Designing a minibinder against a Gnk2-homologous domain from Linum

The binder covers a sheet of strands on the target, together with the loops at its edges. This surface mixes small and aromatic side chains with scattered acidic and basic ones. The target is a Gnk2-homologous domain-containing protein from Linum, possibly just one domain of it, and the binder is a 64-residue minibinder that lays two helices against it. Every structure and outcome here is a computer prediction, with nothing measured.

Target sequence: MFAAGLSLCGRGVPQNPKTYFASVEKVLGELVHSTPGKDTFIDKAKSGKVSGAAACYTEKPATCKSCLQHTKARLERCKGSTSGGNFNEVCNMEFWRTGDN

Starting binder: EEDFSDSYSDAKYRKKKRKYFKALKNTLKALEKSPKHSKRKEKDEEFLRESIKRVEKMIKEDES

Each mutant carries one swap in the binder and is compared with the running best, which at first is the starting design.

Q: What happens when serine 51 is changed to alanine in the second helix?

A: Predicted affinity falls. Ser51 hydrogen-bonds to the target's Glu94, and alanine lacks the hydroxyl to do so. The mutant has no reliable pose, so the lost bond is only a likely explanation.

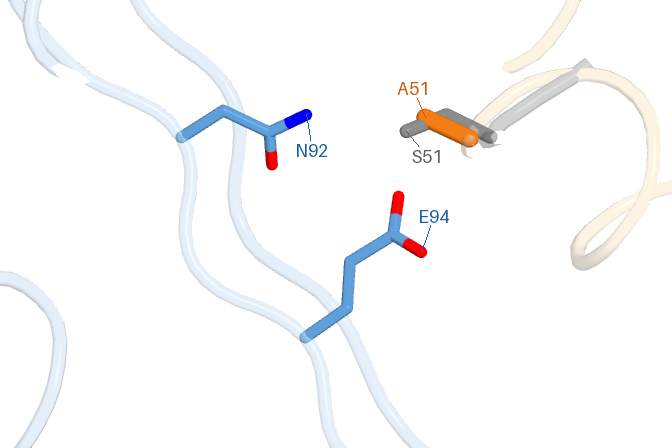
Serine 51 to alanine near the target's Asn92 and Glu94, with the old side chain gray, the new one orange and target residues blue. Throughout, dashed lines are the polar contacts of just the one model drawn; the text goes by what most predictions agree on, which may be fewer bonds.

Q: How does arginine 54 to valine fare, further along that helix?

A: It is predicted to be severely damaging. Arg54 forms a salt bridge with the target's Glu94 and lies against Trp96 and Asn101. Valine has neither the charge nor the reach, which probably explains why the model cannot place this mutant with confidence.

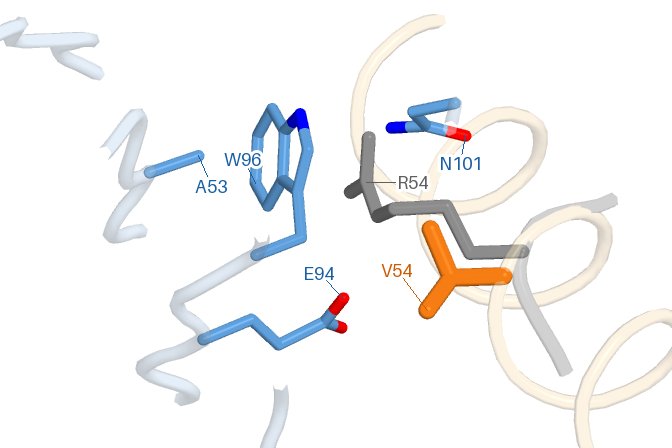
Arginine 54 to valine, with the target's Ala53, Glu94, Trp96 and Asn101.

Q: What does lysine 19 to isoleucine do in the first helix?

A: The modelled interaction gets weaker. Lys19 only grazes the target's Leu6, and the mutant's position is uncertain. So slight a contact does not explain the loss.

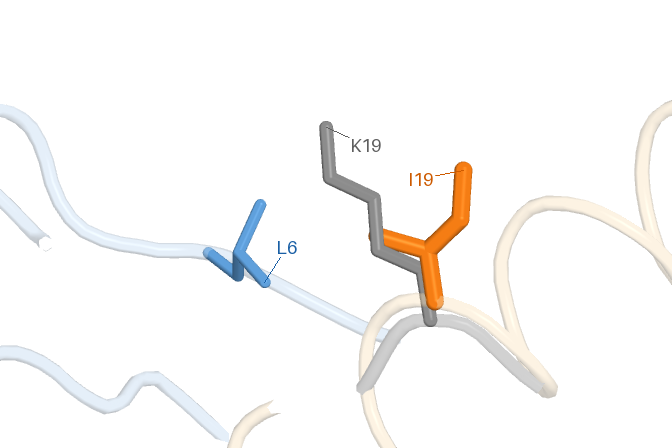
Lysine 19 to isoleucine beside the target's Leu6.

Q: What about phenylalanine 4 to tyrosine, near the start of the chain?

A: The swap is predicted to be tolerated, and the running best stays as it is. Phe4 rests against the target's Arg74 and Arg77, while tyrosine keeps no lasting contact. That packing therefore seems to contribute little.

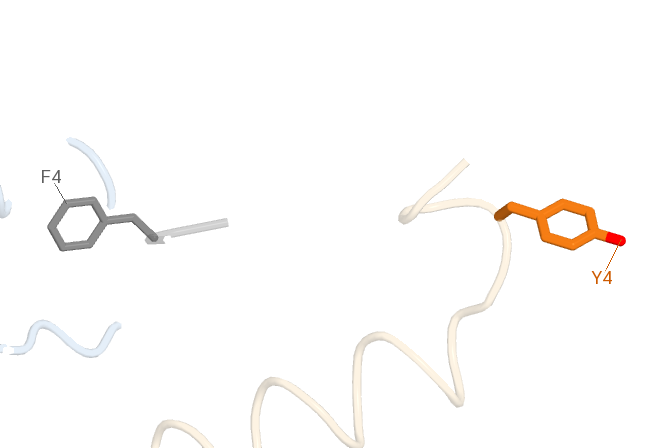
Phenylalanine 4 to tyrosine, with the old binder laid onto the new pose and no target residue near enough to draw.

Q: What follows from lysine 43 to glutamate in the second helix?

A: Predicted affinity drops. Lys43 just brushes the target's Thr40 and Ile42, and no dependable pose emerges once its charge is reversed. These faint contacts leave the result unexplained.

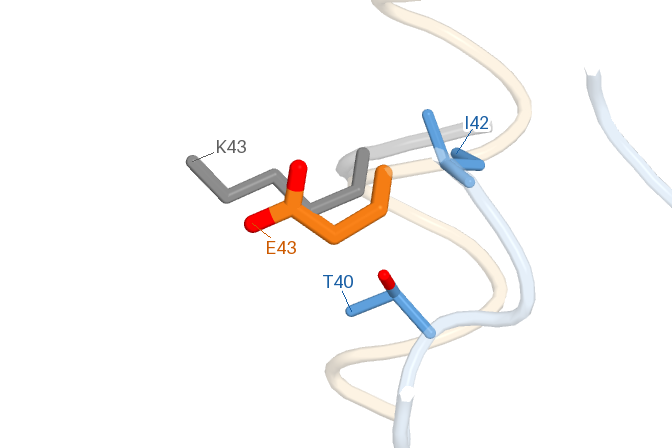
Lysine 43 to glutamate near the target's Thr40 and Ile42.

Q: How does leucine 24 to phenylalanine turn out?

A: The modelled interaction gets much weaker. Leu24, in the first helix, sits against the target's Phe87. Phenylalanine is also hydrophobic, but its larger, rigid ring may not fit the space. Without a trustworthy pose, crowding remains an inference.

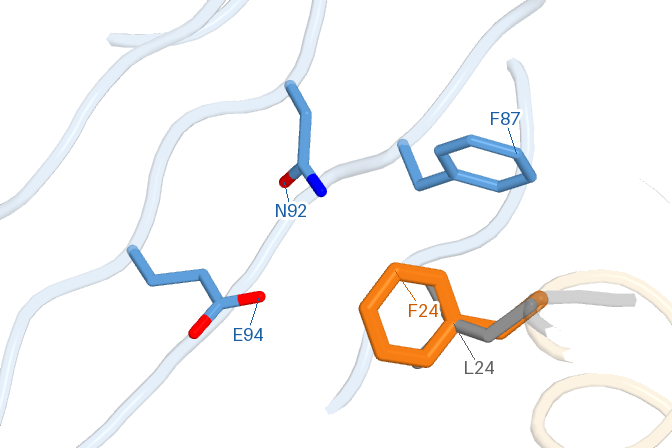
Leucine 24 to phenylalanine, laid onto the earlier design's pose, with the target's Phe87, Asn92 and Glu94.

Q: What is the effect of glutamate 50 to tyrosine?

A: Predicted affinity falls sharply. Glu50, in the second helix, makes a salt bridge with the target's Lys44, and the mutant finds no convincing placement. Losing the negative charge, adding a bulky ring, or both could be responsible.

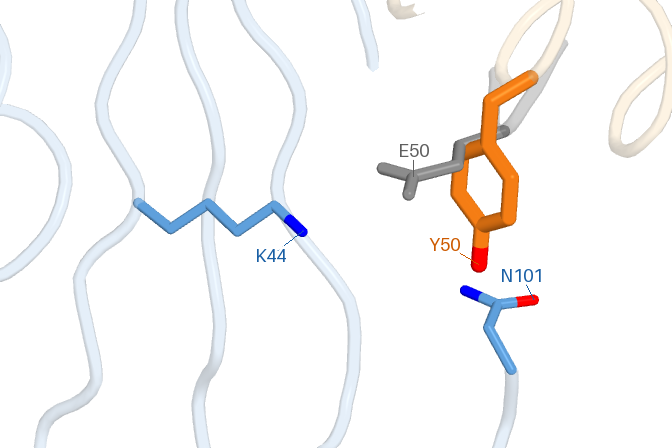
Glutamate 50 to tyrosine, with the target's Lys44 and Asn101.

Q: And arginine 40 to glycine, early in the second helix?

A: This swap is predicted to be damaging. Arg40 lies on the target's Phe41, hydrogen-bonds to the backbone of Cys56 and Thr58, and pairs with Glu59. Glycine has no side chain for these jobs and tends to loosen helices. Either could account for the loss, though the mutant's pose is unresolved.

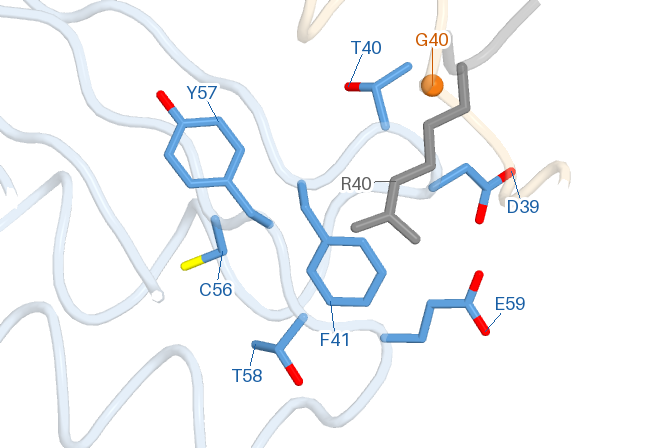
Arginine 40 to glycine, with target residues including Phe41, Cys56, Thr58 and Glu59.

Q: What comes of glutamate 61 to arginine, near the end of the chain?

A: Predicted affinity rises, and this mutant becomes the running best. Glu61 has no stable contact with the target, whereas Arg61 lies against the target's Asp100 and hydrogen-bonds to its backbone. A long, positive hydrogen-bond donor plausibly suits this acidic loop better than another acid does.

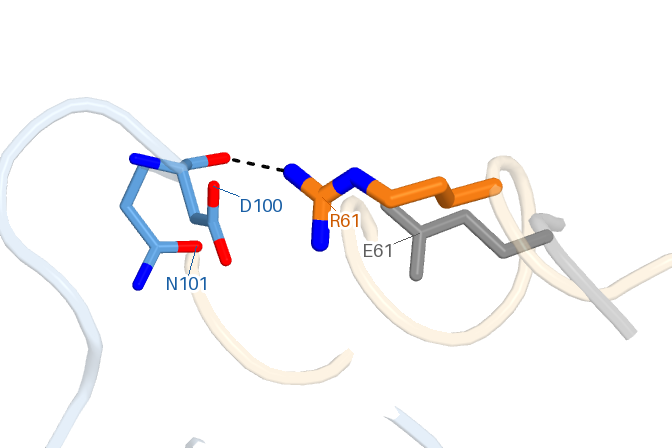
Glutamate 61 to arginine beside the target's Asp100 and Asn101.

Q: With Arg61 in place, what does phenylalanine 4 to leucine do?

A: The modelled interaction is about the same, and the swap is not kept. In this background neither Phe4 nor Leu4 stays in touch with the target. As with tyrosine, the result suggests that position 4 matters little.

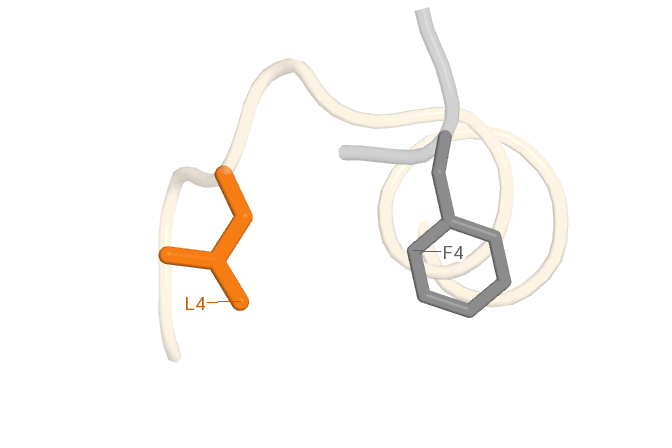
Phenylalanine 4 to leucine, with the old binder laid onto the new pose and no target residue close enough to show.

Q: How does tyrosine 20 to glutamine fare in the first helix?

A: It is predicted to be highly damaging. Tyr20 spreads over the target's Leu6, Ser7, Leu8, Gly85 and Phe87, a largely nonpolar patch. Glutamine can make hydrogen bonds but probably cannot cover this patch as a flat ring does, and the model settles on no clear pose.

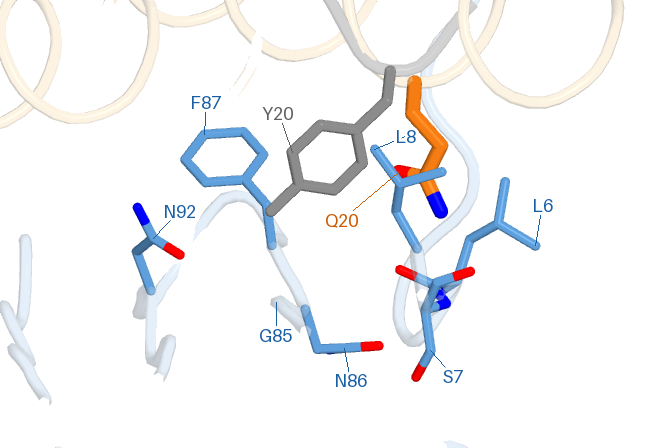
Tyrosine 20 to glutamine, with target residues including Leu6, Ser7, Leu8, Gly85 and Phe87.

Q: What about tyrosine 20 to glutamate?

A: Predicted affinity again falls steeply, and the placement is again unreliable. Glutamate would bring a charge to the same nonpolar patch. Since neutral glutamine also does badly, the missing ring is the likelier common cause.

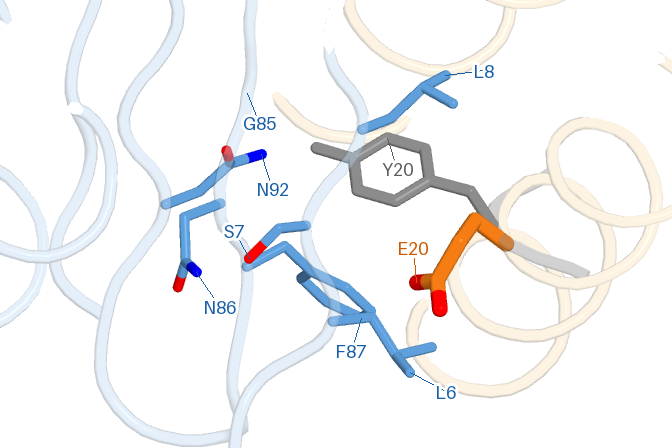
Tyrosine 20 to glutamate, laid onto the earlier design's pose, with target residues including Leu6, Leu8 and Phe87.

Q: What does lysine 43 to glutamate do now that the binder carries Arg61?

A: This time it is predicted to be tolerated, though it is not adopted. Where lysine skims the target's Thr40 and Ile42, Glu43 rests on Thr40, and the binder's Arg40 loses its own packing there. Arg61 may help the complex withstand the swap, but these contacts do not show why the two outcomes differ.

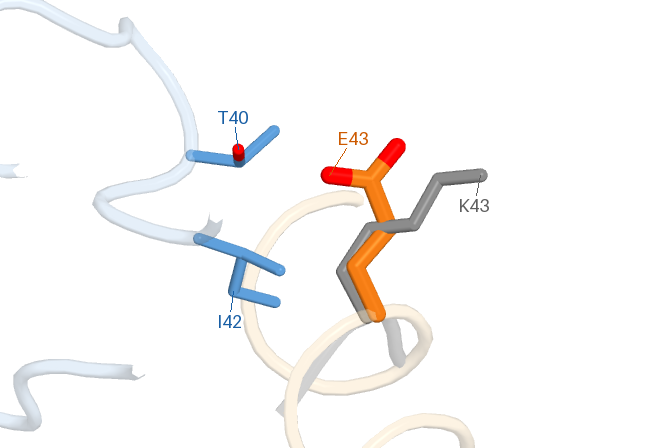
Lysine 43 to glutamate in the Arg61 background, with the target's Thr40 and Ile42.

Q: What happens with threonine 27 to lysine in the first helix?

A: The modelled interaction gets much stronger, making this the running best. Thr27 touches the target's Phe87, and Lys27 keeps that contact while reaching Tyr57. The binder's Tyr20 also gains hydrogen bonds to the target's Asn92 and Glu94. Lysine's long hydrocarbon stem can lie along aromatic rings, which may help seat the whole helix.

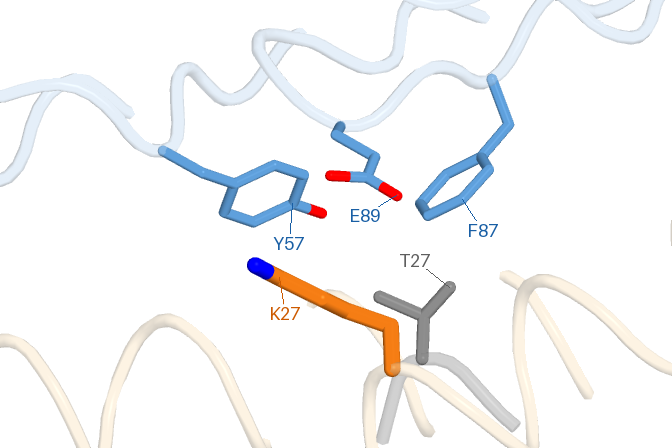
Threonine 27 to lysine, with the target's Tyr57, Phe87 and Glu89.

Q: On a binder with Lys27 and Arg61, how does phenylalanine 47 to serine turn out?

A: Predicted affinity hardly moves, and the running best is unchanged. Phe47, in the second helix, covers the target's Ile42, Ala53, Ala54, Ala55 and Asn92, while serine touches only Ile42. The binder's Tyr20 loses its new hydrogen bonds, and Arg54 comes close to the target's like-charged Lys44. New hydrogen bonds may compensate, from Arg40 to the target's Thr40 backbone and from Ser51 to its Asn92.

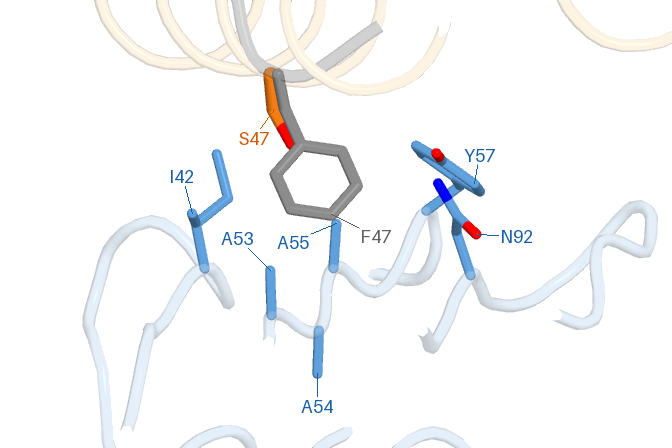
Phenylalanine 47 to serine, with target residues including Ile42, Ala53, Ala54, Ala55 and Asn92.

Q: And phenylalanine 47 to leucine?

A: The modelled interaction becomes far weaker. Of the ring's target contacts, leucine keeps only Ala53 and Ala55. Tyr20 again loses its hydrogen bonds, and Arg61 loses its bond to the target's Asp100 backbone. Since the smaller serine is tolerated, lost bulk alone cannot be the reason. Leucine may instead disturb the interface without bringing any compensating bonds.

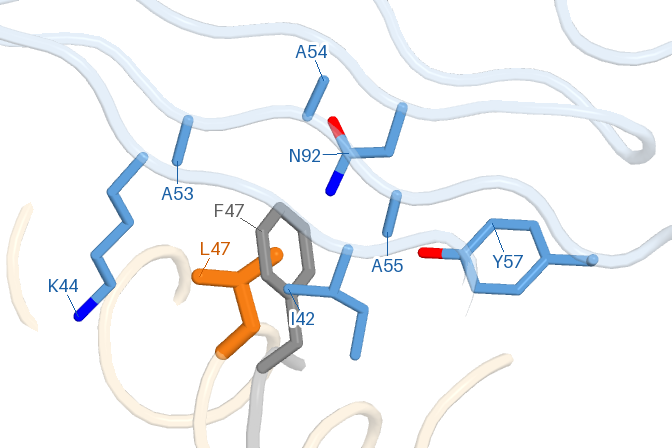
Phenylalanine 47 to leucine, with target residues including Ile42, Ala53, Ala55 and Asn92.

Q: What does aspartate 44 to glutamate do in the second helix?

A: It is predicted to be tolerated and is not carried forward. Both acids lie against the target's Tyr57, so the extra length seems to add little. Elsewhere, the binder's Met58 loses contact with the target's Gly10, at no evident cost.

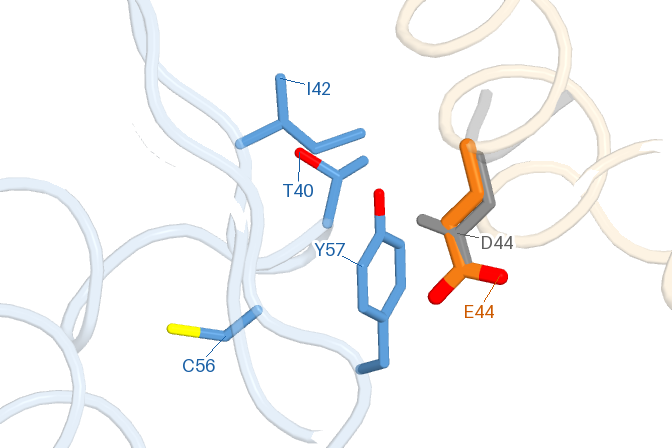
Aspartate 44 to glutamate, with the target's Thr40, Ile42, Cys56 and Tyr57.

Q: What follows from lysine 16 to asparagine in the first helix?

A: The swap is predicted to be advantageous and joins the running best. Lys16 sits near the target's Arg77, positive beside positive, whereas neutral Asn16 only lightly meets Ser7 and Leu8. Relief of that repulsion is the likely benefit. The binder's Arg40 also gains a hydrogen bond to the target's Thr40 backbone, while Lys17 comes away from Leu8.

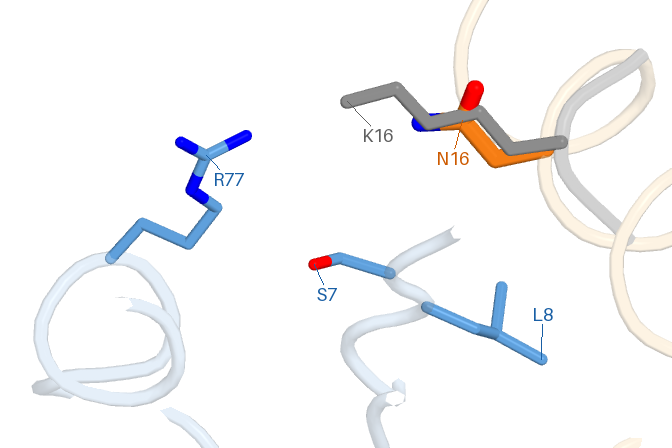
Lysine 16 to asparagine, with the target's Ser7, Leu8 and Arg77.

Q: With Asn16 added, how does aspartate 44 to threonine fare?

A: Predicted affinity holds about level, so Asp44 stays. Threonine also rests on the target's Tyr57, suggesting that this contact needs no negative charge. The binder's Tyr20 trades packing on the target's Ser7 for packing on Glu94.

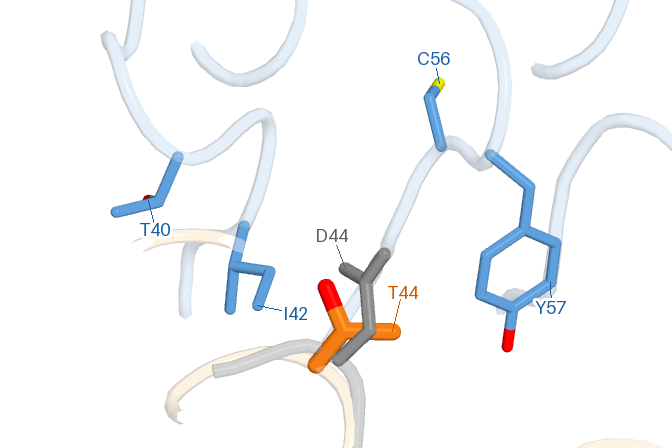
Aspartate 44 to threonine, with the target's Thr40, Ile42, Cys56 and Tyr57.

The best design overall combines glutamate 61 to arginine, threonine 27 to lysine and lysine 16 to asparagine. Its predicted affinity is far above that of the start, and its interface is modelled with confidence. In this model, Lys27 also forms a salt bridge with the target's Glu89, and Arg61 forms one with Asp100.

Final binder: EEDFSDSYSDAKYRKNKRKYFKALKNKLKALEKSPKHSKRKEKDEEFLRESIKRVEKMIKRDES

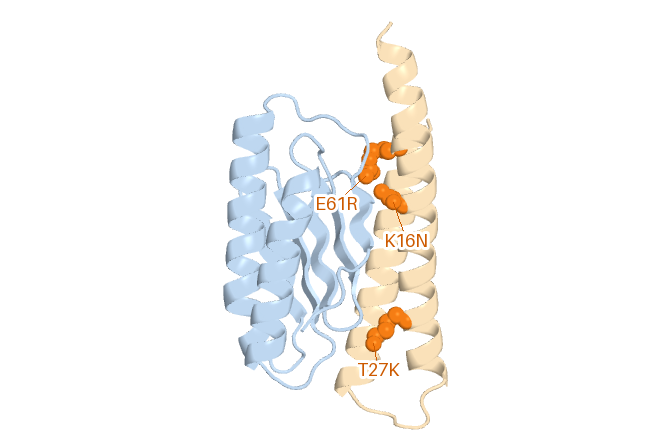
The whole final complex, with the target pale blue, the binder pale orange and side chains that differ from the start as orange spheres.

On the binder's first helix, the predictions favor tyrosine at 20 over the target's Leu6, Leu8 and Phe87, leucine at 24 against Phe87, and a long lysine at 27 reaching Tyr57 and Glu89. They prefer a neutral residue at 16 to a positive one near the target's Arg77.

On the second helix, they favor matched charges and hydrogen bonds: Arg40 for the target's Glu59 and nearby backbone, Glu50 for Lys44, Ser51 and Arg54 for Glu94, and Arg61 for Asp100. Phe47 covers the target's alanine-rich strand, although serine there scores about as well in the model. Binder positions 4 and 44 accept the alternatives tried, while glutamate at 43 depends on the background.

The predictions argue against replacing the ring at 20 with a polar or acidic chain, enlarging 24 to phenylalanine, putting leucine at 47 or isoleucine at 19, and stripping the charged or hydrogen-bonding groups from 40, 50, 51 and 54.